The target is the PTS lactose/cellobiose transporter subunit IIA from Enterococcus, or possibly one domain of it.

Target sequence: MSTEKIKALAFQISYVSDDASEEFRKGIESLRQKNLEKMIQHIKQGQEHLALARTLQTKLLQEDIDRLPYAINELHVVDNFCEASVLGRCGQYLLEVMEKQRMREVRRMKRRQRLEYRV

Starting nanobody, numbered sequentially along the chain: EVQLLESGGGLVQPGGSLRLSCAASGRTSSIRRTGWFRQAPGKGREFVATINSSGSRTYYGDSVKGRFTISRDNSKNTAYLQMNSLRAEDTAVYYCAANPPPVPSYEELEGGAYWGQGTQVTVSS

Predicted structure:
Amino acid sequence: MSTEKIKALAFQISYVSDDASEEFRKGIESLRQKNLEKMIQHIKQGQEHLALARTLQTKLLQEDIDRLPYAINELHVVDNFCEASVLGRCGQYLLEVMEKQRMREVRRMKRRQRLEYRV
Amino acid sequence: EVQLLESGGGLVQPGGSLRLSCAASGRTSSIRRTGWFRQAPGKGREFVATINSSGSRTYYGDSVKGRFTISRDNSKNTAYLQMNSLRAEDTAVYYCAANPPPVPSYEELEGGAYWGQGTQVTVSS
Repeated sequence: MSTEKIKALAFQISYVSDDASEEFRKGIESLRQKNLEKMIQHIKQGQEHLALARTLQTKLLQEDIDRLPYAINELHVVDNFCEASVLGRCGQYLLEVMEKQRMREVRRMKRRQRLEYRV
Repeated sequence: EVQLLESGGGLVQPGGSLRLSCAASGRTSSIRRTGWFRQAPGKGREFVATINSSGSRTYYGDSVKGRFTISRDNSKNTAYLQMNSLRAEDTAVYYCAANPPPVPSYEELEGGAYWGQGTQVTVSS
């Protein structure tokens, strides 16, 4: 792979990783608004961008390390990818916590409804 | 849906400056990134600059790095491109974009990009 193609790939990884991070932040921010549906959509979009970034990173890691240009460090490829990965794990965990809380609320409401009808 | 309106283009002498604005309206909460692209006659669209919605990250094309500065004001849903030390080769139609992908093949992952209609920048004596 040519040096110019390696630089383009590094830019794409950094760019898509940053897009994933922005979606994950918006998903986490939706928690403050208690909007589970928006949170789910933003987390899903973030995961799609992160999956693409991971695929592109795998292509980059197949290159000889001595041939990797300084531009990879200057573009913060590793930093952006790691940030997106951490935010994605945090976002997914928070989504799971919120879904558990919603399911407990639904079960409590259904138990209350059954008691009202048995009488 | 996002609507983008560019402004600030015009005629300027070499070495001069211009400031472009990109005002967003509609579902602006869906914007994660705003960018500027340009297209000169007979050429393909060229990446100029991009800024994420938090303002924490900026990227510049090699031909404009050090001369152009992208910024944003989230209270006005507006991104700005400050163009300094303008050269004849900067002559182009400048387009604002919301959620532009780094290459066109990624557009389907994001629900599509939104583009403004463009503003002409002409650098001539």

All structures and binding outcomes here were predicted by computation, and none was measured.

The first mutant was E110Y, in the binder's CDR3, where the glutamate had rested against target H49 and hydrogen-bonded to it. In the prediction, the swap seemed to help binding, and this mutant became the current lead. The tyrosine lay against target V16, D19 and H49 and formed a hydrogen bond to D19. It probably helped in this setting by covering more surface and removing a negative charge near an acidic patch.

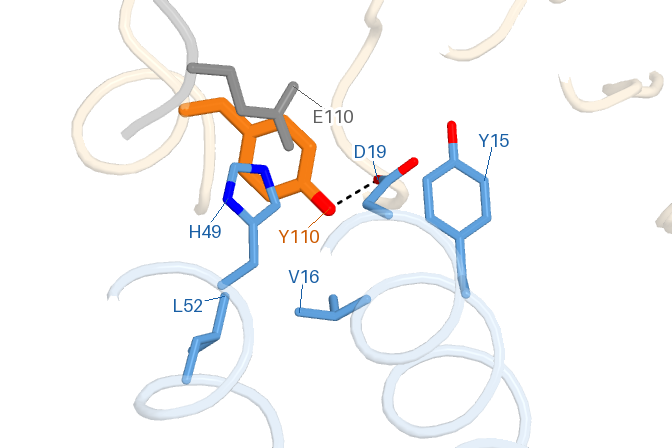
E110Y is shown with the old side chain in gray, the new one in orange, and target Y15, V16, D19, H49 and L52 in blue. The close-ups each come from a single predicted structure, whose polar contacts are dashed; the text counts only contacts that most of the models share.

P101L/Y110Q changed that tyrosine together with a CDR3 proline that only grazed target Y15. With these swaps, the binder was predicted to bind far worse than the current lead. It could not be placed reliably on the target, so there were no new contacts to read. Losing the aromatic ring or the proline's stiffness could have been responsible.

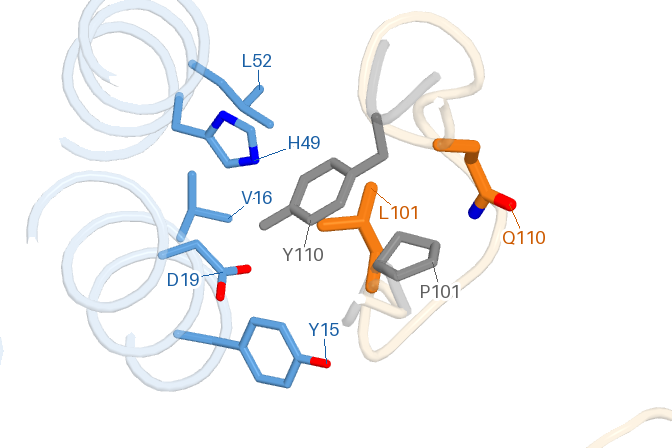
P101L/Y110Q is laid onto the earlier pose, beside target Y15, V16, D19, H49 and L52.

R33Y/R57Y replaced two binder arginines. R33 in CDR1 had formed salt bridges with target D18 and D19, leaned on Y15 and hydrogen-bonded to its backbone. R57 in CDR2 had touched target D18, hydrogen-bonded to N80 and paired with E83. With both tyrosines present, the modelled hold loosened greatly, and no dependable pose emerged. Removing positive charges from such an acidic face was the likely cause, though neither swap was tested alone.

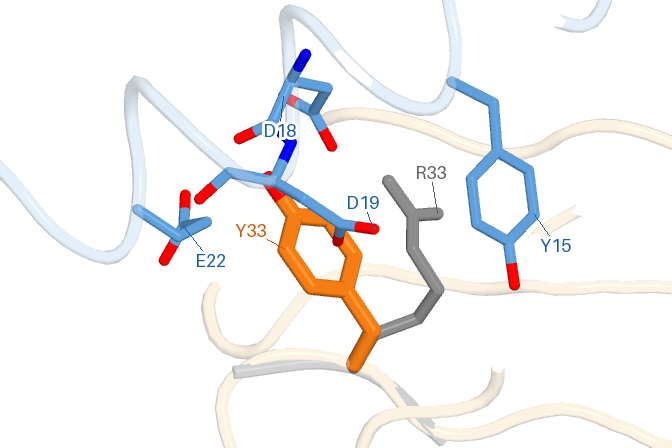
R33Y is overlaid on the earlier pose, with target Y15, D18, D19 and E22.

R33M/Y106V changed R33 again, along with a CDR3 tyrosine that hydrogen-bonded to target Q12 and lay against Q12, L52 and L56. The pair seemed to hurt predicted binding severely, leaving the binder's position uncertain. Methionine could not form arginine's salt bridges, and valine may have been too short to reach the target's leucines.

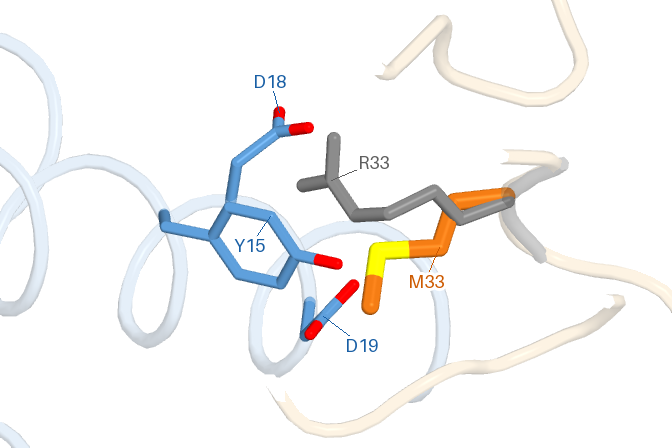
R33M is placed on the earlier pose, near target Y15, D18 and D19.

P102D altered a CDR3 proline nestled against target Q12, Y15 and V16. Once this single swap was made, the binder was expected to bind far worse. No convincing complex was found. Proline probably supplied both a compact nonpolar surface and a constrained backbone, whereas aspartate offered a charge that would be costly to bury.

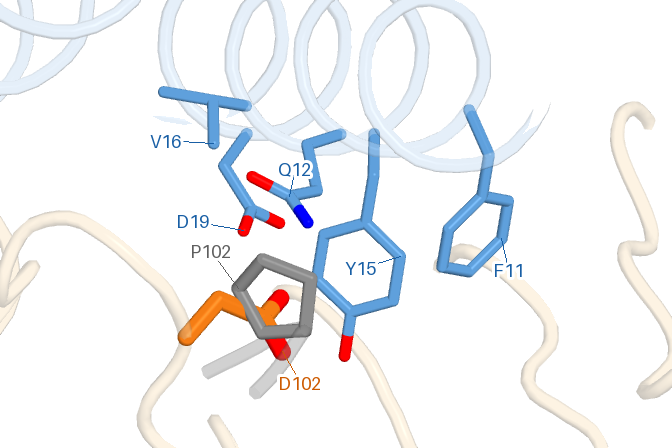
P102D is superimposed on the earlier pose, among target F11, Q12, Y15, V16 and D19.

R57D/P102T replaced the same proline and the binder arginine that reached target D18, N80 and E83. The computed grip weakened sharply, with no trustworthy pose to inspect. Aspartate at position 57 may have been repelled by target D18 and E83, and the loss of proline may have added to the damage.

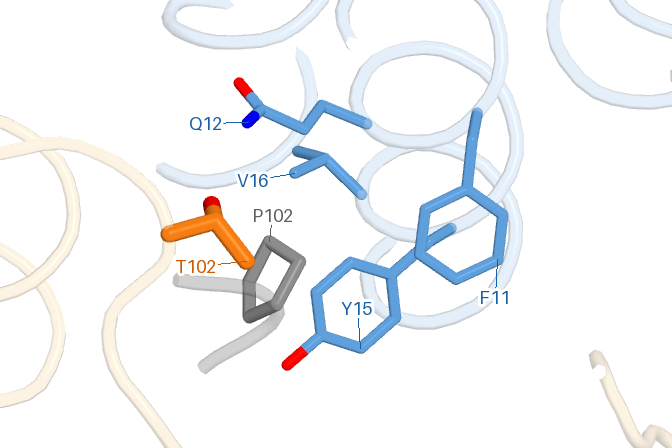
P102T is shown with target F11, Q12, Y15 and V16.

P100R changed a CDR3 proline whose backbone hydrogen-bonded to target Y15. The swap appeared very harmful to predicted binding, and the binder found no clear placement. A backbone contact alone did not explain this, since arginine could in principle make it too. Perhaps proline set the loop's shape, or the longer side chain did not fit.

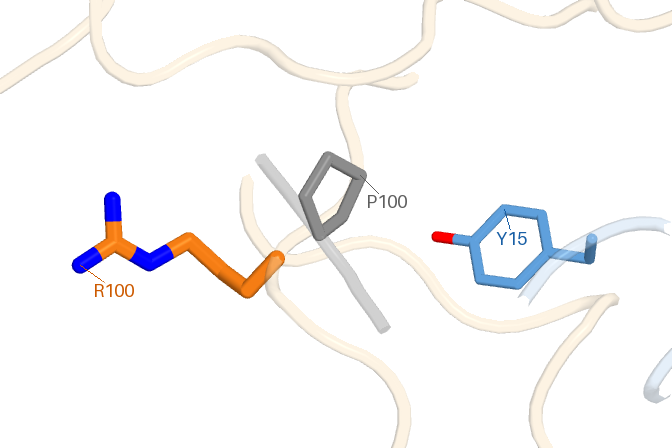
P100R is shown beside target Y15.

N52D, in CDR2, replaced an asparagine that hydrogen-bonded to target D18 and touched E22. With it, the binder was predicted to bind about equally well, and the current lead was kept. The aspartate sat near the like charge of target E22, and binder R32 lost its packing against target H49. Meanwhile, binder Y59 gained contact with target D18, and binder L109 with target E48 and H49, which may have offset the repulsion.

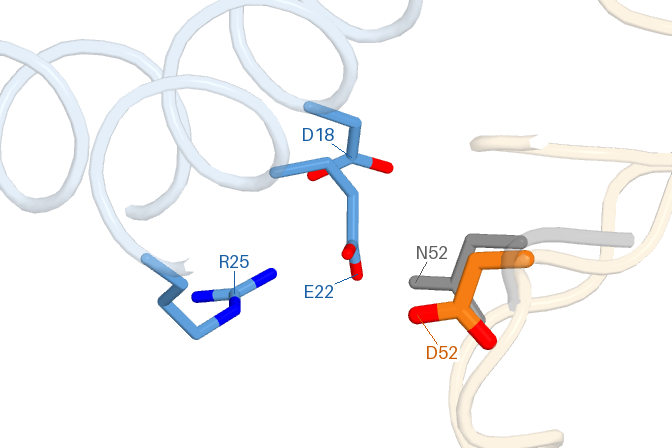
N52D appears with target D18, E22 and R25.

I31R/R32T/S53G/P100M involved all three binder loops. The backbones of I31 and P100 had hydrogen-bonded to target K26 and Y15, respectively, and S53 had bonded to target E22. R32 had formed salt bridges with target D19 and E23, touched E22 and hydrogen-bonded to H49. With these swaps present, the predicted hold became far looser, and no reliable pose remained. Losing the charge of R32 was a plausible cause, as was losing P100, already sensitive on its own.

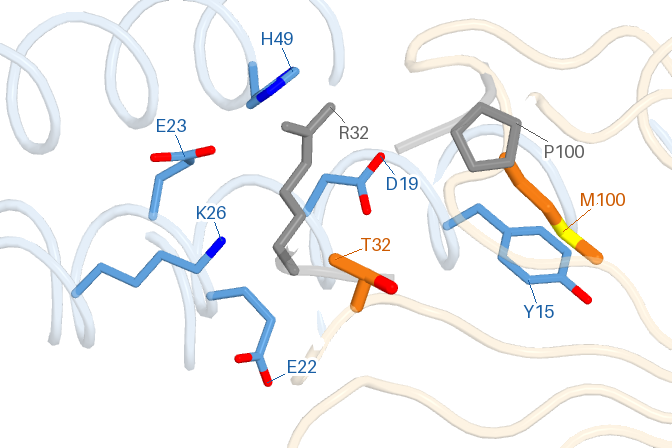
R32T and P100M are shown with target Y15, D19, E22, E23, K26 and H49.

Y59F/P101M changed the proline that brushed target Y15 and a CDR2 tyrosine that lay against target F11 and S14, hydrogen-bonding to N80 and the S14 backbone. In the model, the pair seemed to hurt binding. Binder F59 touched target F11, S14, Y15 and D18, while binder M101 reached target Q12, Y15 and V16. However, the tyrosine's hydrogen bonds were gone, as were those from the backbones of binder S29 and I31 to target K26. Broader packing apparently did not repay the lost polar contacts.

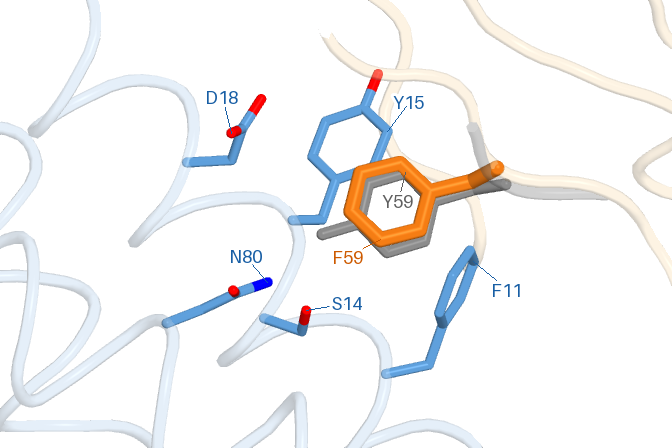
Y59F is shown among target F11, S14, Y15, D18 and N80.

I31F/R33M/S53F/P101K altered the binder residues that met, in order, target K26, the Y15/D18/D19 patch, E22 and, faintly, Y15. This mutant was computed to bind far worse and had no well-defined placement. As in the earlier R33 mutants, lost salt bridges were a suspect, although a bulky ring in place of S53 could also have interfered.

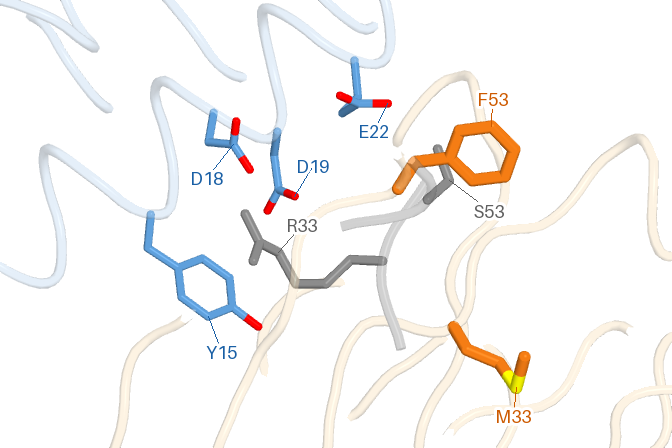
R33M and S53F are laid onto the earlier pose, with target Y15, D18, D19 and E22.

R57K/V103T replaced the arginine facing target D18, N80 and E83, and a CDR3 valine resting on target Q12. With both present, the predicted hold tightened, and this mutant became the current lead. Lysine kept the salt bridge to target E83 and added one to D18. Threonine only skimmed target Q12, and binder Y59 lost its bond to the target S14 backbone. A charge placed between both acids may explain the gain, but the swaps were not separated.

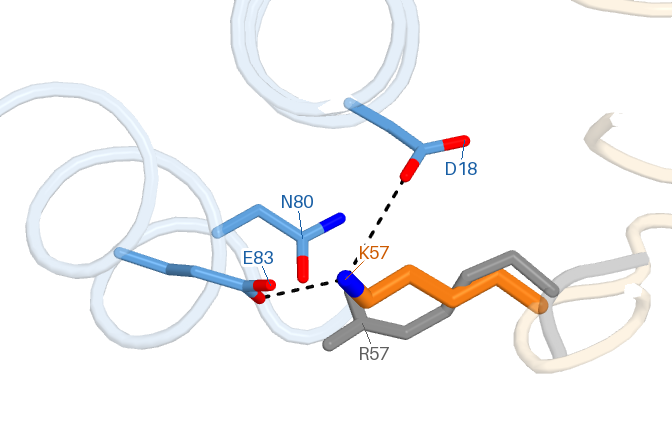
R57K is shown with target D18, N80 and E83.

E107S changed a CDR3 glutamate that had no lasting contact with the target. It seemed not to matter for predicted binding and was not carried forward. Serine found no stable partner either, which probably explained the indifference.

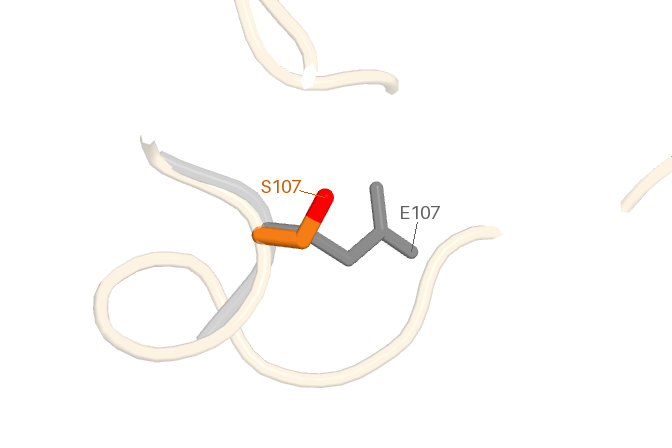
E107S is shown with no target residue near enough to draw.

R32K/S54T/Y106W/Y110V changed the binder arginine paired with target D19 and E23, and a CDR2 serine hydrogen-bonded to target E22. It also replaced the tyrosines covering target Q12, L52 and L56, and target V16, D19 and H49. With these swaps, the binder was expected to bind far worse, and its pose was unresolved. Even conservative swaps alter reach and shape, and valine removed a whole ring, but no single cause could be assigned.

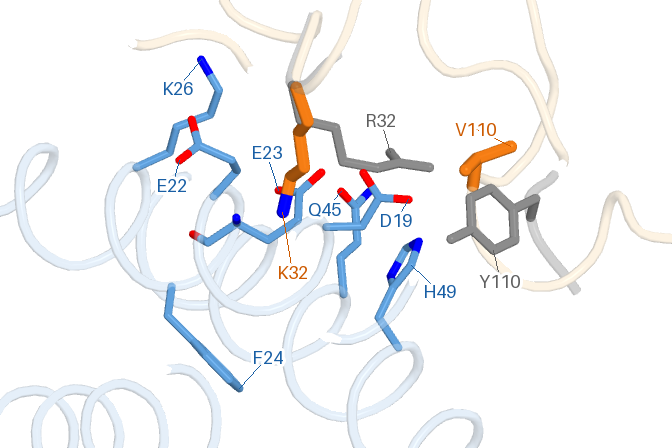
R32K and Y110V are overlaid on the earlier pose, with target residues including D19, E22, E23, K26 and H49.

K57R/T103P/Y110E/G112T replaced the lysine bridging target D18 and E83, the threonine skimming Q12, the tyrosine over V16, D19 and H49, and a CDR3 glycine without a regular partner. The modelled hold stayed about the same, so the current lead remained. Binder R57 touched target D18 and bonded to N80 without salt bridges, while E110 and T112 made no persistent contact. Binder P103 met target F11, and the backbones of binder P101 and P104 bonded to target Y15 and Q12, although binder Y106 lost its bond to Q12. These new loop contacts may have compensated for giving up Y110 and K57.

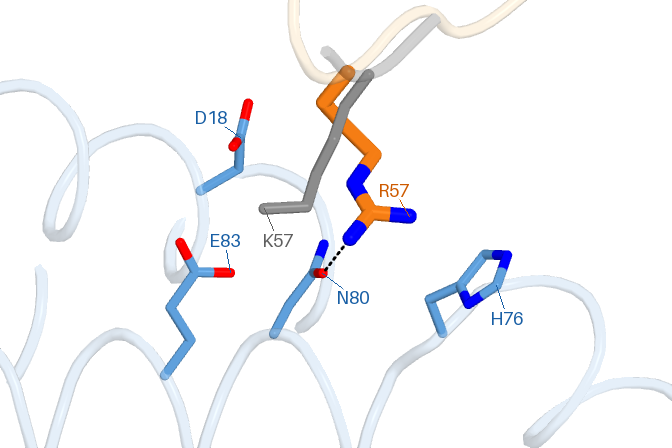
K57R appears beside target D18, H76, N80 and E83.

S105N/Y106F/E107S/E108S changed a CDR3 stretch in which only Y106 consistently engaged the target, at Q12, L52 and L56. The set seemed to help predicted binding and became the current lead. Phenylalanine kept that packing and added target V16. It could not hydrogen-bond to target Q12, but binder T103 now did. Binder S107 just brushed target L52, and N105 and S108 had no settled partners. A less polar ring may have suited this nonpolar patch, and shedding negative charge may have helped, although E107S alone had made no clear difference.

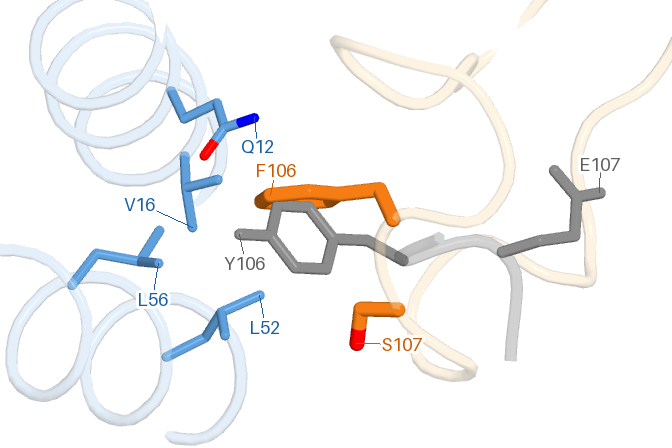
Y106F and E107S are shown with target Q12, V16, L52 and L56.

The best design overall carried R57K/V103T/S105N/Y106F/E107S/E108S/E110Y. It was predicted to bind far better than the starting nanobody, with a confidently modelled interface.

Final sequence: EVQLLESGGGLVQPGGSLRLSCAASGRTSSIRRTGWFRQAPGKGREFVATINSSGSKTYYGDSVKGRFTISRDNSKNTAYLQMNSLRAEDTAVYYCAANPPPTPNFSSLYGGAYWGQGTQVTVSS

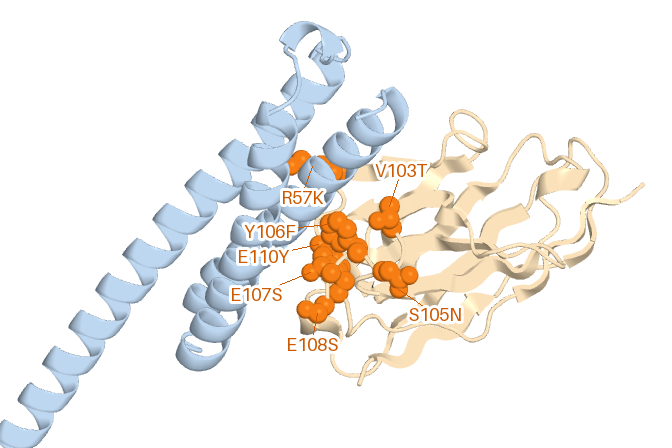
The whole final complex is shown with the target in pale blue, the binder in pale orange, and side chains that differ from the start as orange spheres.

Taken together, the predictions favored positive side chains facing the target's acids: binder R32 against D19 and E23, R33 against D18 and D19, and K57 against D18 and E83, with arginine also workable at 57. Small polar residues at binder positions 52 to 54 suited target E22, and binder Y59 offered a ring to target F11 and a hydroxyl to S14 and N80.

In CDR3, they favored prolines at 100 and 102 beside target Y15, where single swaps gave the clearest evidence of harm. They also favored phenylalanine or tyrosine at 106 over target L52 and L56, and tyrosine at 110 over target V16, D19 and H49, although glutamate was tolerated there alongside other swaps. The changes to avoid were replacing those two prolines and, judging only from combined swaps, removing the positive charges at binder positions 32, 33 and 57 or trading the hydrogen bonds of Y59 for more nonpolar contact.